# Side-chain swaps in an antibody against a phage 10 kDa chaperonin

Target, the 10 kDa chaperonin from Caudoviricetes: MQTYIANPVRVSATRIVDVGMTAEESPSGRMVTPLALEDGTNFVADSGMTARYFPQAGDYLVIQEDGYQYLNPREVFERKYRLLVLTDADALADLKGEPRPDNPTS

Starting antibody Fv: VH: QVQLVQSGAEVKKPGASVKVSCKASGYTFTDYYINWMRQAPGQGLEWMGWIKVKFGPTKYADKFQGRVTFTLDTSISTAYMELSRLRSDDTAVYYCARYDSKPQAADYWGQGTLVTVSS VL: DVVMTQSPLSLPVTLGQPASISCRSSQSLDNSPYPTSLHWYLQKPGQSPQLLIYKISNRASGVPDRFSGSGSGTDFTLKISRVEAEDVGVYYCMQFTFSSVTFGQGTKLEIK

A model of the two together, with the target as the first chain:
């Protein structure tokens, strides 16, 4: 048995604010679960995404860098990830390879 | 044949709680949602929320958030609705209903449980 | 919240005559590509509600073909081509939008 460590990853995620009852999508006929997201958009979870657990308000839609999408319980997600926050001035300085700005005369 | 059988009528005082049961038969209980509705005497239908039997997630209507709890005992195919801090305007017939995702509708309803809240 | 408004609230009808019940939503129920979950229920006197029409126009099992539903967007209609004595009761429209469920106020159909 060998020990492995995971590479650090970035994900995009948004909180689910509302969960609809499973419904049939037309014209495909597949069963889907509609989700309202905190970013104001709607998302359609297919049966595979809800096969092992069913999402609740407060849970997350997660999108990996490669585009893979999955649902994650709130407690699981918040234990593994933290919000990455960049200010505009921080982002601009980082892009230029410069020290971040001093006091906000900017 | 699908059947939902609810517990009997209850009389409660203001401030008490009530727990209504809904026993399902004739179908695979875990494949469906249970919705709860109520109907005050001489009034229309009011939705209280749903529970998805598989995994147990719930949604409560805003009006009842904080006072209502849905629970399950899947070993006896039974759903429960508990309403706390009762007041006289909670007097109503309470219904459970099975939601089927194909018609996307509450297709089978229990017989109803009258809960009377009076001093 | 989506508000469902029915009209009329009271509908006296002569046996054998047509009846029409309107249901209007406060916002569009169009949900393409998903079917609109707009349903009609009949509550006969002393009984639980029973599903009559689902997804605007589909009759539930055992519902006679004299019942029909139509509509789109915000305006929906239940029609009974010839009213029979067994049709007495209160008719409700109902919608599911995401996890929200709302009913119309009900239309009491009576034989005059």

Antibody residues carry the prefix H: for the heavy chain or L: for the light chain, and target residues have no prefix. Numbering runs sequentially along each chain.

The site centres on a target loop containing M21 and T22. In the starting design, H:Y33, H:W50, H:Y99 and L:F96 surround M21, and both tyrosines hydrogen-bond to T22. CDR-H2 meets a second loop, from A51 to F54, and forms a salt bridge to D18 through H:K59. The light chain also covers E25, S26, V32 and P34.

Every structure and outcome here is a prediction, and none rests on a binding measurement.

## Step 1: H:57 and L:34

The first swaps are P to N at position H:57 and Y to F at position L:34. The result is a better predicted binder than the start, and both are carried forward.

Asparagine keeps proline's contact with F54 and adds hydrogen bonds to the backbone of F54 and P55, which a proline side chain cannot make. L:F34 retains E25 and V32, gives up V44, and reaches A23, E24 and P34. Either the new bonds or the wider packing could explain the gain.

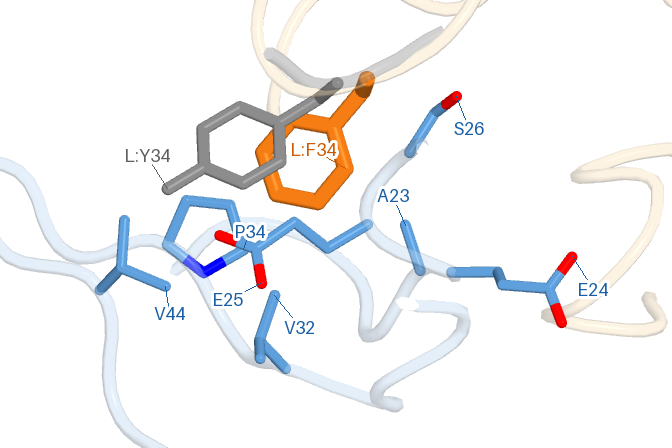
Y to F at L:34, with the old side chain in gray, the new one in orange, and target residues including E25, V32 and P34 in blue. Throughout, dashed lines are the polar contacts of just the one model drawn; some don't hold up in repeat predictions, and the text doesn't count them.

## Step 2: H:52 and H:101

Swapping K to P at position H:52 and S to D at position H:101 gives a poorer predicted binder than the best design so far, so neither is kept.

Proline touches F54 as lysine does. Aspartate rests against T22 and M31 but lacks serine's hydrogen bonds to the backbone of T22 and E24, and L:F98 loses a backbone bond to M21. These losses may matter, or proline may constrain CDR-H2 unfavorably.

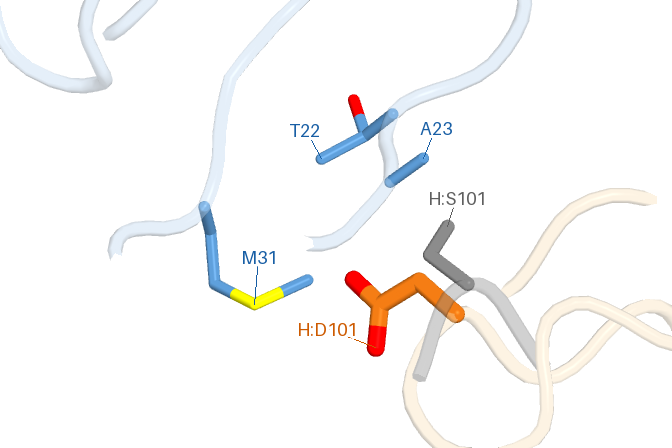
S to D at H:101, beside T22, A23 and M31.

## Step 3: H:101 and L:96

Here S to D at position H:101 is paired with F to I at position L:96. The prediction is about level with the best design so far, which stays in place.

Isoleucine preserves the hydrophobic contact with M21. Aspartate again forfeits serine's hydrogen bonds, this time without a net cost. That points toward the proline as the problem in step 2, although the differing partner swaps leave room for doubt.

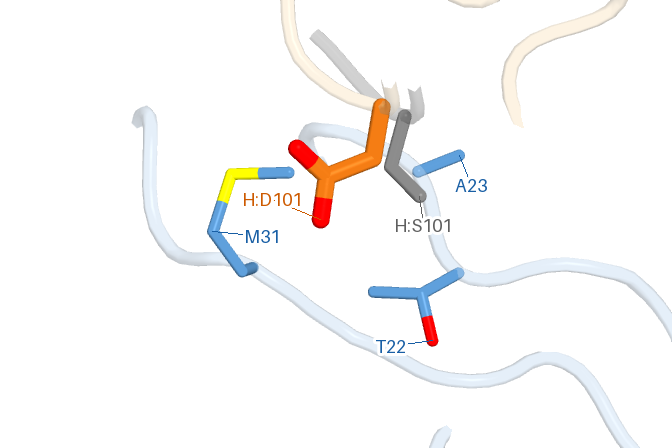
S to D at H:101, with T22, A23 and M31 drawn.

## Step 4: H:55 and L:96

With F to H at position H:55 and F to I at position L:96, predicted binding is essentially unchanged, and the swaps are set aside.

H:F55 lies along R52, Y53 and F54, whereas the smaller, more polar histidine reaches only F54. L:I96 still meets M21. Neither position appears to need phenylalanine specifically.

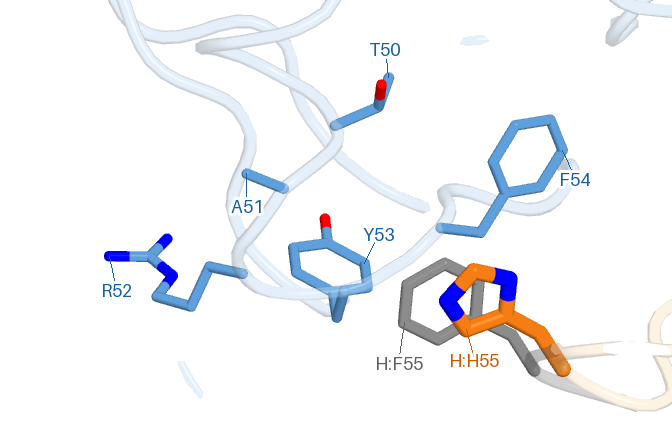
F to H at H:55, next to R52, Y53 and F54.

## Step 5: H:33 and L:34

A variant with Y to I at position H:33 and F to M at position L:34 comes out far behind in the prediction and is dropped.

H:Y33 does two jobs, pressing against M21 and hydrogen-bonding to both the side chain and backbone of T22. The shorter, nonpolar isoleucine makes no lasting contact here. L:M34 holds V32 and P34 but lets go of A23 through E25, and H:S101 loses its bond to T22. Both chains thus lose contact with the same stretch of the target.

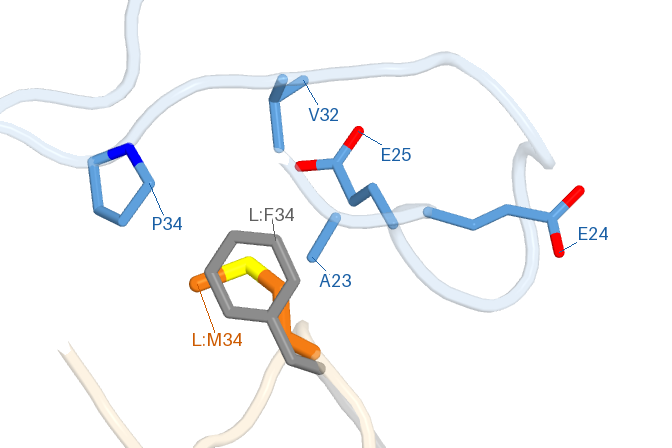
F to M at L:34, among A23, E24, E25, V32 and P34.

## Step 6: H:55 and H:99

Next come F to I at position H:55 and Y to V at position H:99. Together they make a poorer predicted binder, and the step 1 design stands.

H:I55 contacts only F54, and nearby H:N57 loses both bonds to the target backbone. Valine still touches M21, but H:S101 releases its bond to T22 while H:Q104 gains one. Replacing two rings with short branched side chains may unsettle their neighbors, though the cost cannot be assigned to either swap.

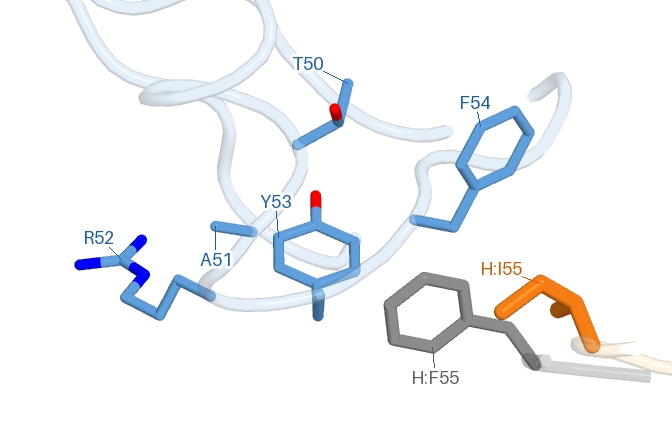
F to I at H:55, beside target residues T50 to F54.

## Step 7: H:35 and L:34

Changing N to S at position H:35 and F to I at position L:34 leaves the prediction about where it is. Neither swap is adopted.

H:N35 only grazes M21, so little is lost when serine falls short of it. L:I34 keeps just V32 and P34, as methionine does in step 5. Because that smaller footprint is tolerated here, H:33 becomes the likelier source of the large drop in that step.

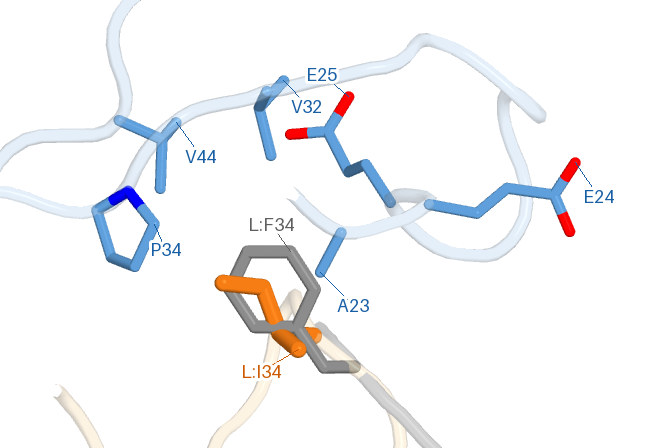
F to I at L:34, near E25, V32, P34 and V44.

## Step 8: H:101 and L:99

This step combines S to M at position H:101 with S to T at position L:99. It roughly ties the best design so far in the prediction and is not carried forward.

Methionine stays against T22 without serine's hydrogen bonds. Threonine merely brushes D18, where L:S99 forms a hydrogen bond. These polar contacts seem dispensable, perhaps because water can satisfy the same groups.

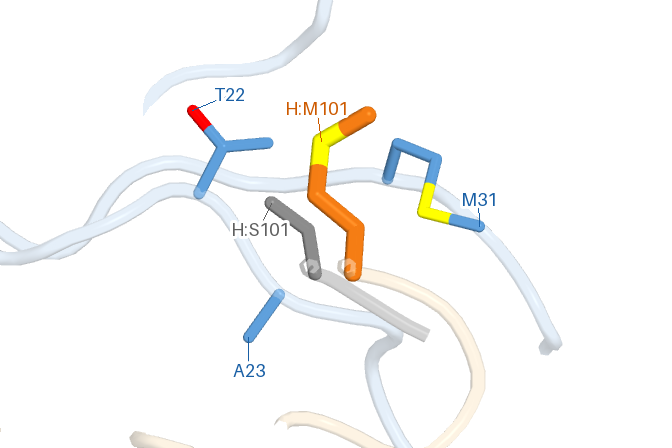
S to M at H:101, alongside T22, A23 and M31.

## Step 9: H:33 and H:102

With Y to M at position H:33 and K to R at position H:102, the design comes out behind in the prediction, and both swaps are discarded.

Arginine keeps the positive charge and reproduces lysine's salt bridge with E24 and its contact with M31. Methionine replaces none of tyrosine's interactions with M21 or T22. The loss therefore probably lies at H:33, where a flexible hydrophobic chain seems insufficient.

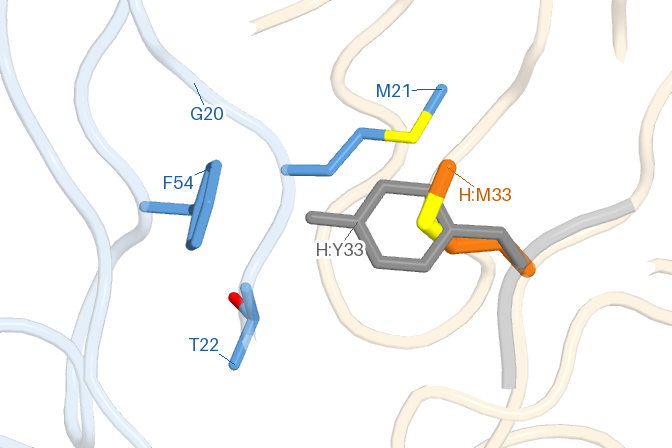
Y to M at H:33, with G20, M21, T22 and F54.

## Step 10: H:33 and H:55

The swaps are Y to N at position H:33 and F to N at position H:55. This is a far poorer predicted binder, and it is dropped.

H:N33 has no stable hold on the target. Although asparagine can hydrogen-bond, it is probably too short to stand in for tyrosine. H:N55 hardly reaches F54, and H:N57 loses its packing and both hydrogen bonds, so contact thins at both target loops.

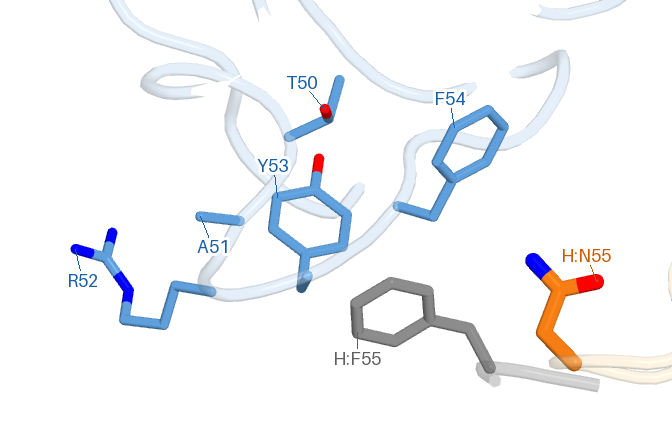
F to N at H:55, near R52, Y53 and F54.

## Step 11: H:33 and H:55

Swapping Y to I at position H:33 and F to I at position H:55 puts the design far behind in the prediction. The step 1 design remains the best so far.

The isoleucines touch M21 and F54, respectively, but tyrosine's bonds to T22 and phenylalanine's contacts with R52 and Y53 are gone. H:N57 again disengages. Taken with step 10, this suggests that size and shape matter more than hydrophobicity alone for this pair.

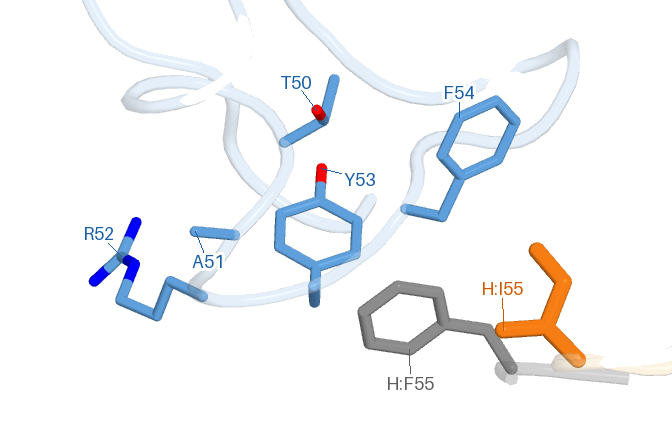
F to I at H:55, with T50 through F54 drawn.

## Step 12: L:34 and L:98

Two light-chain swaps, F to L at position L:34 and F to I at position L:98, come out ahead in the prediction. Both enter the best design so far.

Leucine keeps all of phenylalanine's partners except E24. L:I98 stays on the largely hydrophobic strand surface of V19, P34, L35 and A36, and still touches D18. It gains N42 while losing G20 and a backbone bond to M21. Elsewhere, H:N35 settles against M21 and L:P33 against V44, while H:N57, H:S101 and L:S99 each lose a hydrogen bond. A better fit of nonpolar surfaces may outweigh those bonds, but neither swap is tested alone.

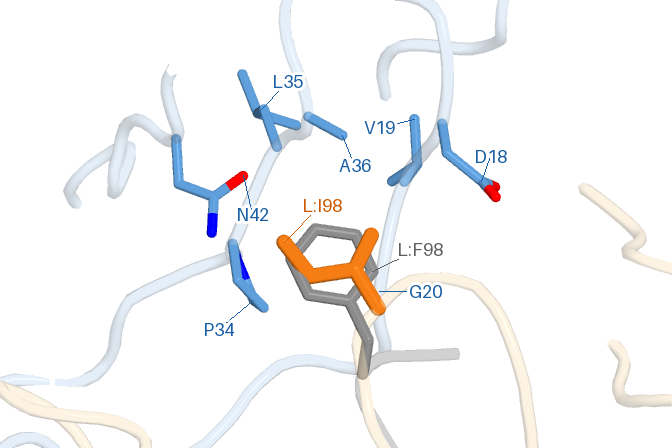
F to I at L:98, among D18, V19, P34, L35, A36 and N42.

## Step 13: H:106 and L:34

Now A to F at position H:106 joins L to Y at position L:34. The pair yields a better predicted binder than the step 12 design and is carried forward.

Tyrosine, the starting residue at L:34, now sits differently. It leaves leucine's partners E25 and V32, keeps A23 and P34, and reaches G20 and M21, hydrogen-bonding to the M21 backbone. The smaller L:I98 may leave room for this. H:N57 regains its bond to P55, while H:K102 loses its salt bridge to E24. Neither residue at H:106 touches the target consistently, so direct contacts do not explain any part it plays.

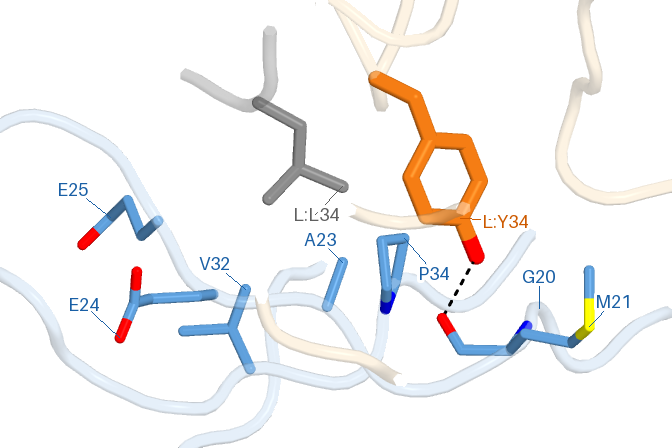
L to Y at L:34, beside G20, M21, A23 and P34.

## Step 14: H:99 and L:55

The combination of Y to F at position H:99 and K to E at position L:55 is a far poorer predicted binder than the step 13 design and is not kept.

Phenylalanine still lies against M21 but has no hydroxyl to bond with the T22 backbone. Glutamate at L:55 removes a salt bridge with E24 and may repel that residue, and H:Q104 loses its bond to the E24 backbone. Charge reversal is a plausible cause, but the missing hydroxyl could contribute too.

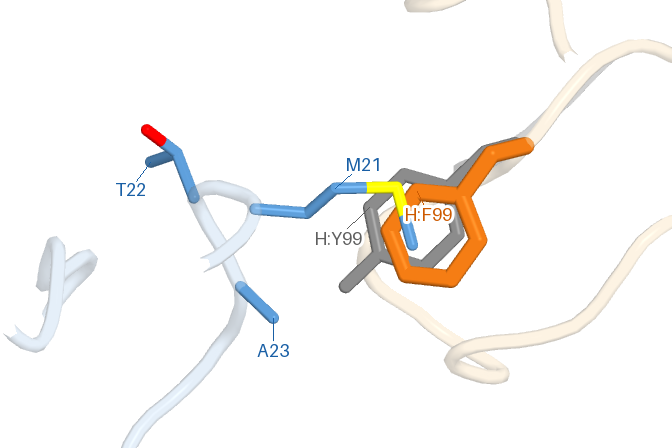
Y to F at H:99, next to M21, T22 and A23.

## Step 15: H:33 and H:55

After Y to W at position H:33 and F to D at position H:55, the prediction is about even, so the best design so far is unchanged.

Tryptophan lacks tyrosine's bonds to T22 but covers M21, T22 and F54, suggesting that a broad ring can compensate. Aspartate scarcely meets F54. H:N57 trades its contacts with F54 and P55 for a hydrogen bond to Q56, and H:K102 recovers its salt bridge with E24. Gains and losses may cancel.

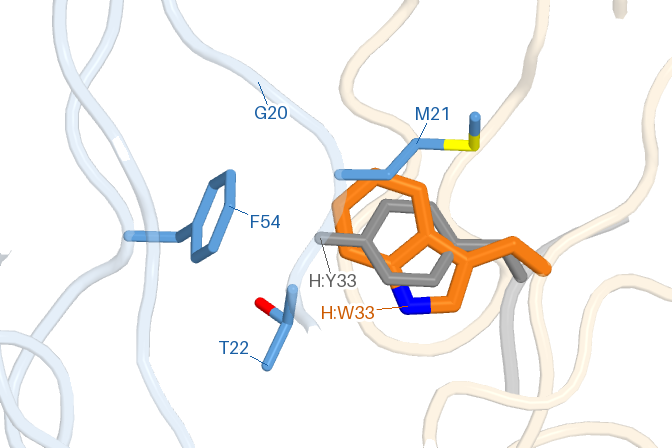
Y to W at H:33, near G20, M21, T22 and F54.

## Step 16: H:33 and H:55

Pairing Y to W at position H:33 with F to W at position H:55 makes no clear difference to predicted binding, and neither swap is retained.

H:W33 again spans M21, T22 and F54, and the H:K102 salt bridge again returns. H:W55 preserves the contacts with R52, Y53 and F54. Since aspartate fares similarly without most of them, this patch seems to add little, at least alongside H:W33.

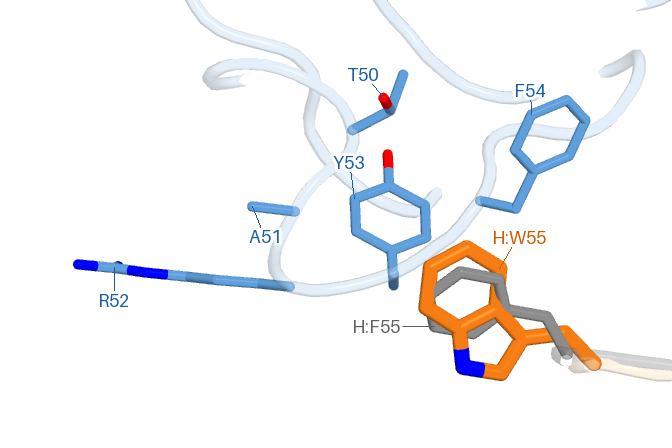
F to W at H:55, alongside R52, Y53 and F54.

## The resulting design

The best design overall is that of step 13: VH: QVQLVQSGAEVKKPGASVKVSCKASGYTFTDYYINWMRQAPGQGLEWMGWIKVKFGNTKYADKFQGRVTFTLDTSISTAYMELSRLRSDDTAVYYCARYDSKPQAFDYWGQGTLVTVSS VL: DVVMTQSPLSLPVTLGQPASISCRSSQSLDNSPYPTSLHWYLQKPGQSPQLLIYKISNRASGVPDRFSGSGSGTDFTLKISRVEAEDVGVYYCMQFTISSVTFGQGTKLEIK

It is a far better predicted binder than the start, with a confidently modelled interface. Its net swaps are P to N at position H:57, A to F at position H:106 and F to I at position L:98.

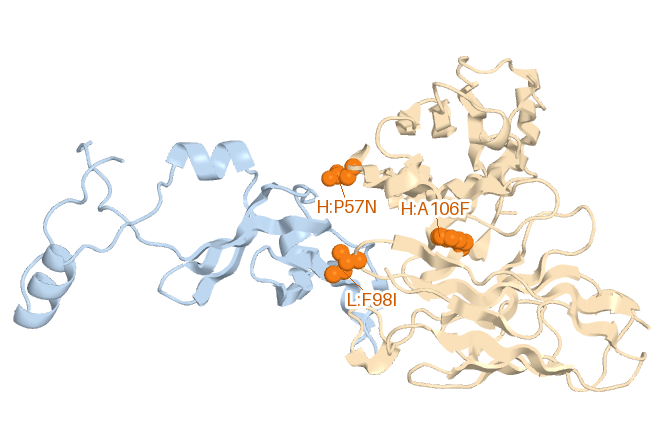
The final complex, with the target in pale blue, the antibody in pale orange and the side chains that differ from the start as orange spheres.

## What this target wants from a binder

Because the swaps come in pairs, preferences at single positions are inferences. The predictions most consistently favor a large aromatic side chain at H:33, either tyrosine or tryptophan, against M21 and T22. Around that loop they favor tyrosines at H:99 and L:34, which combine packing with hydrogen bonds to the target backbone. On the flanks, the preferred design has isoleucine at L:98 on the hydrophobic strands, asparagine at H:57 beside F54 and P55, and a positive charge at L:55 facing E24.

There is more latitude at H:35, H:101, L:96 and L:99, and at H:55 when H:33 and H:99 stay aromatic. The predictions argue against isoleucine, methionine or asparagine at H:33 and, less certainly, against proline at H:52, replacing H:Y99, or placing an acidic side chain opposite E24.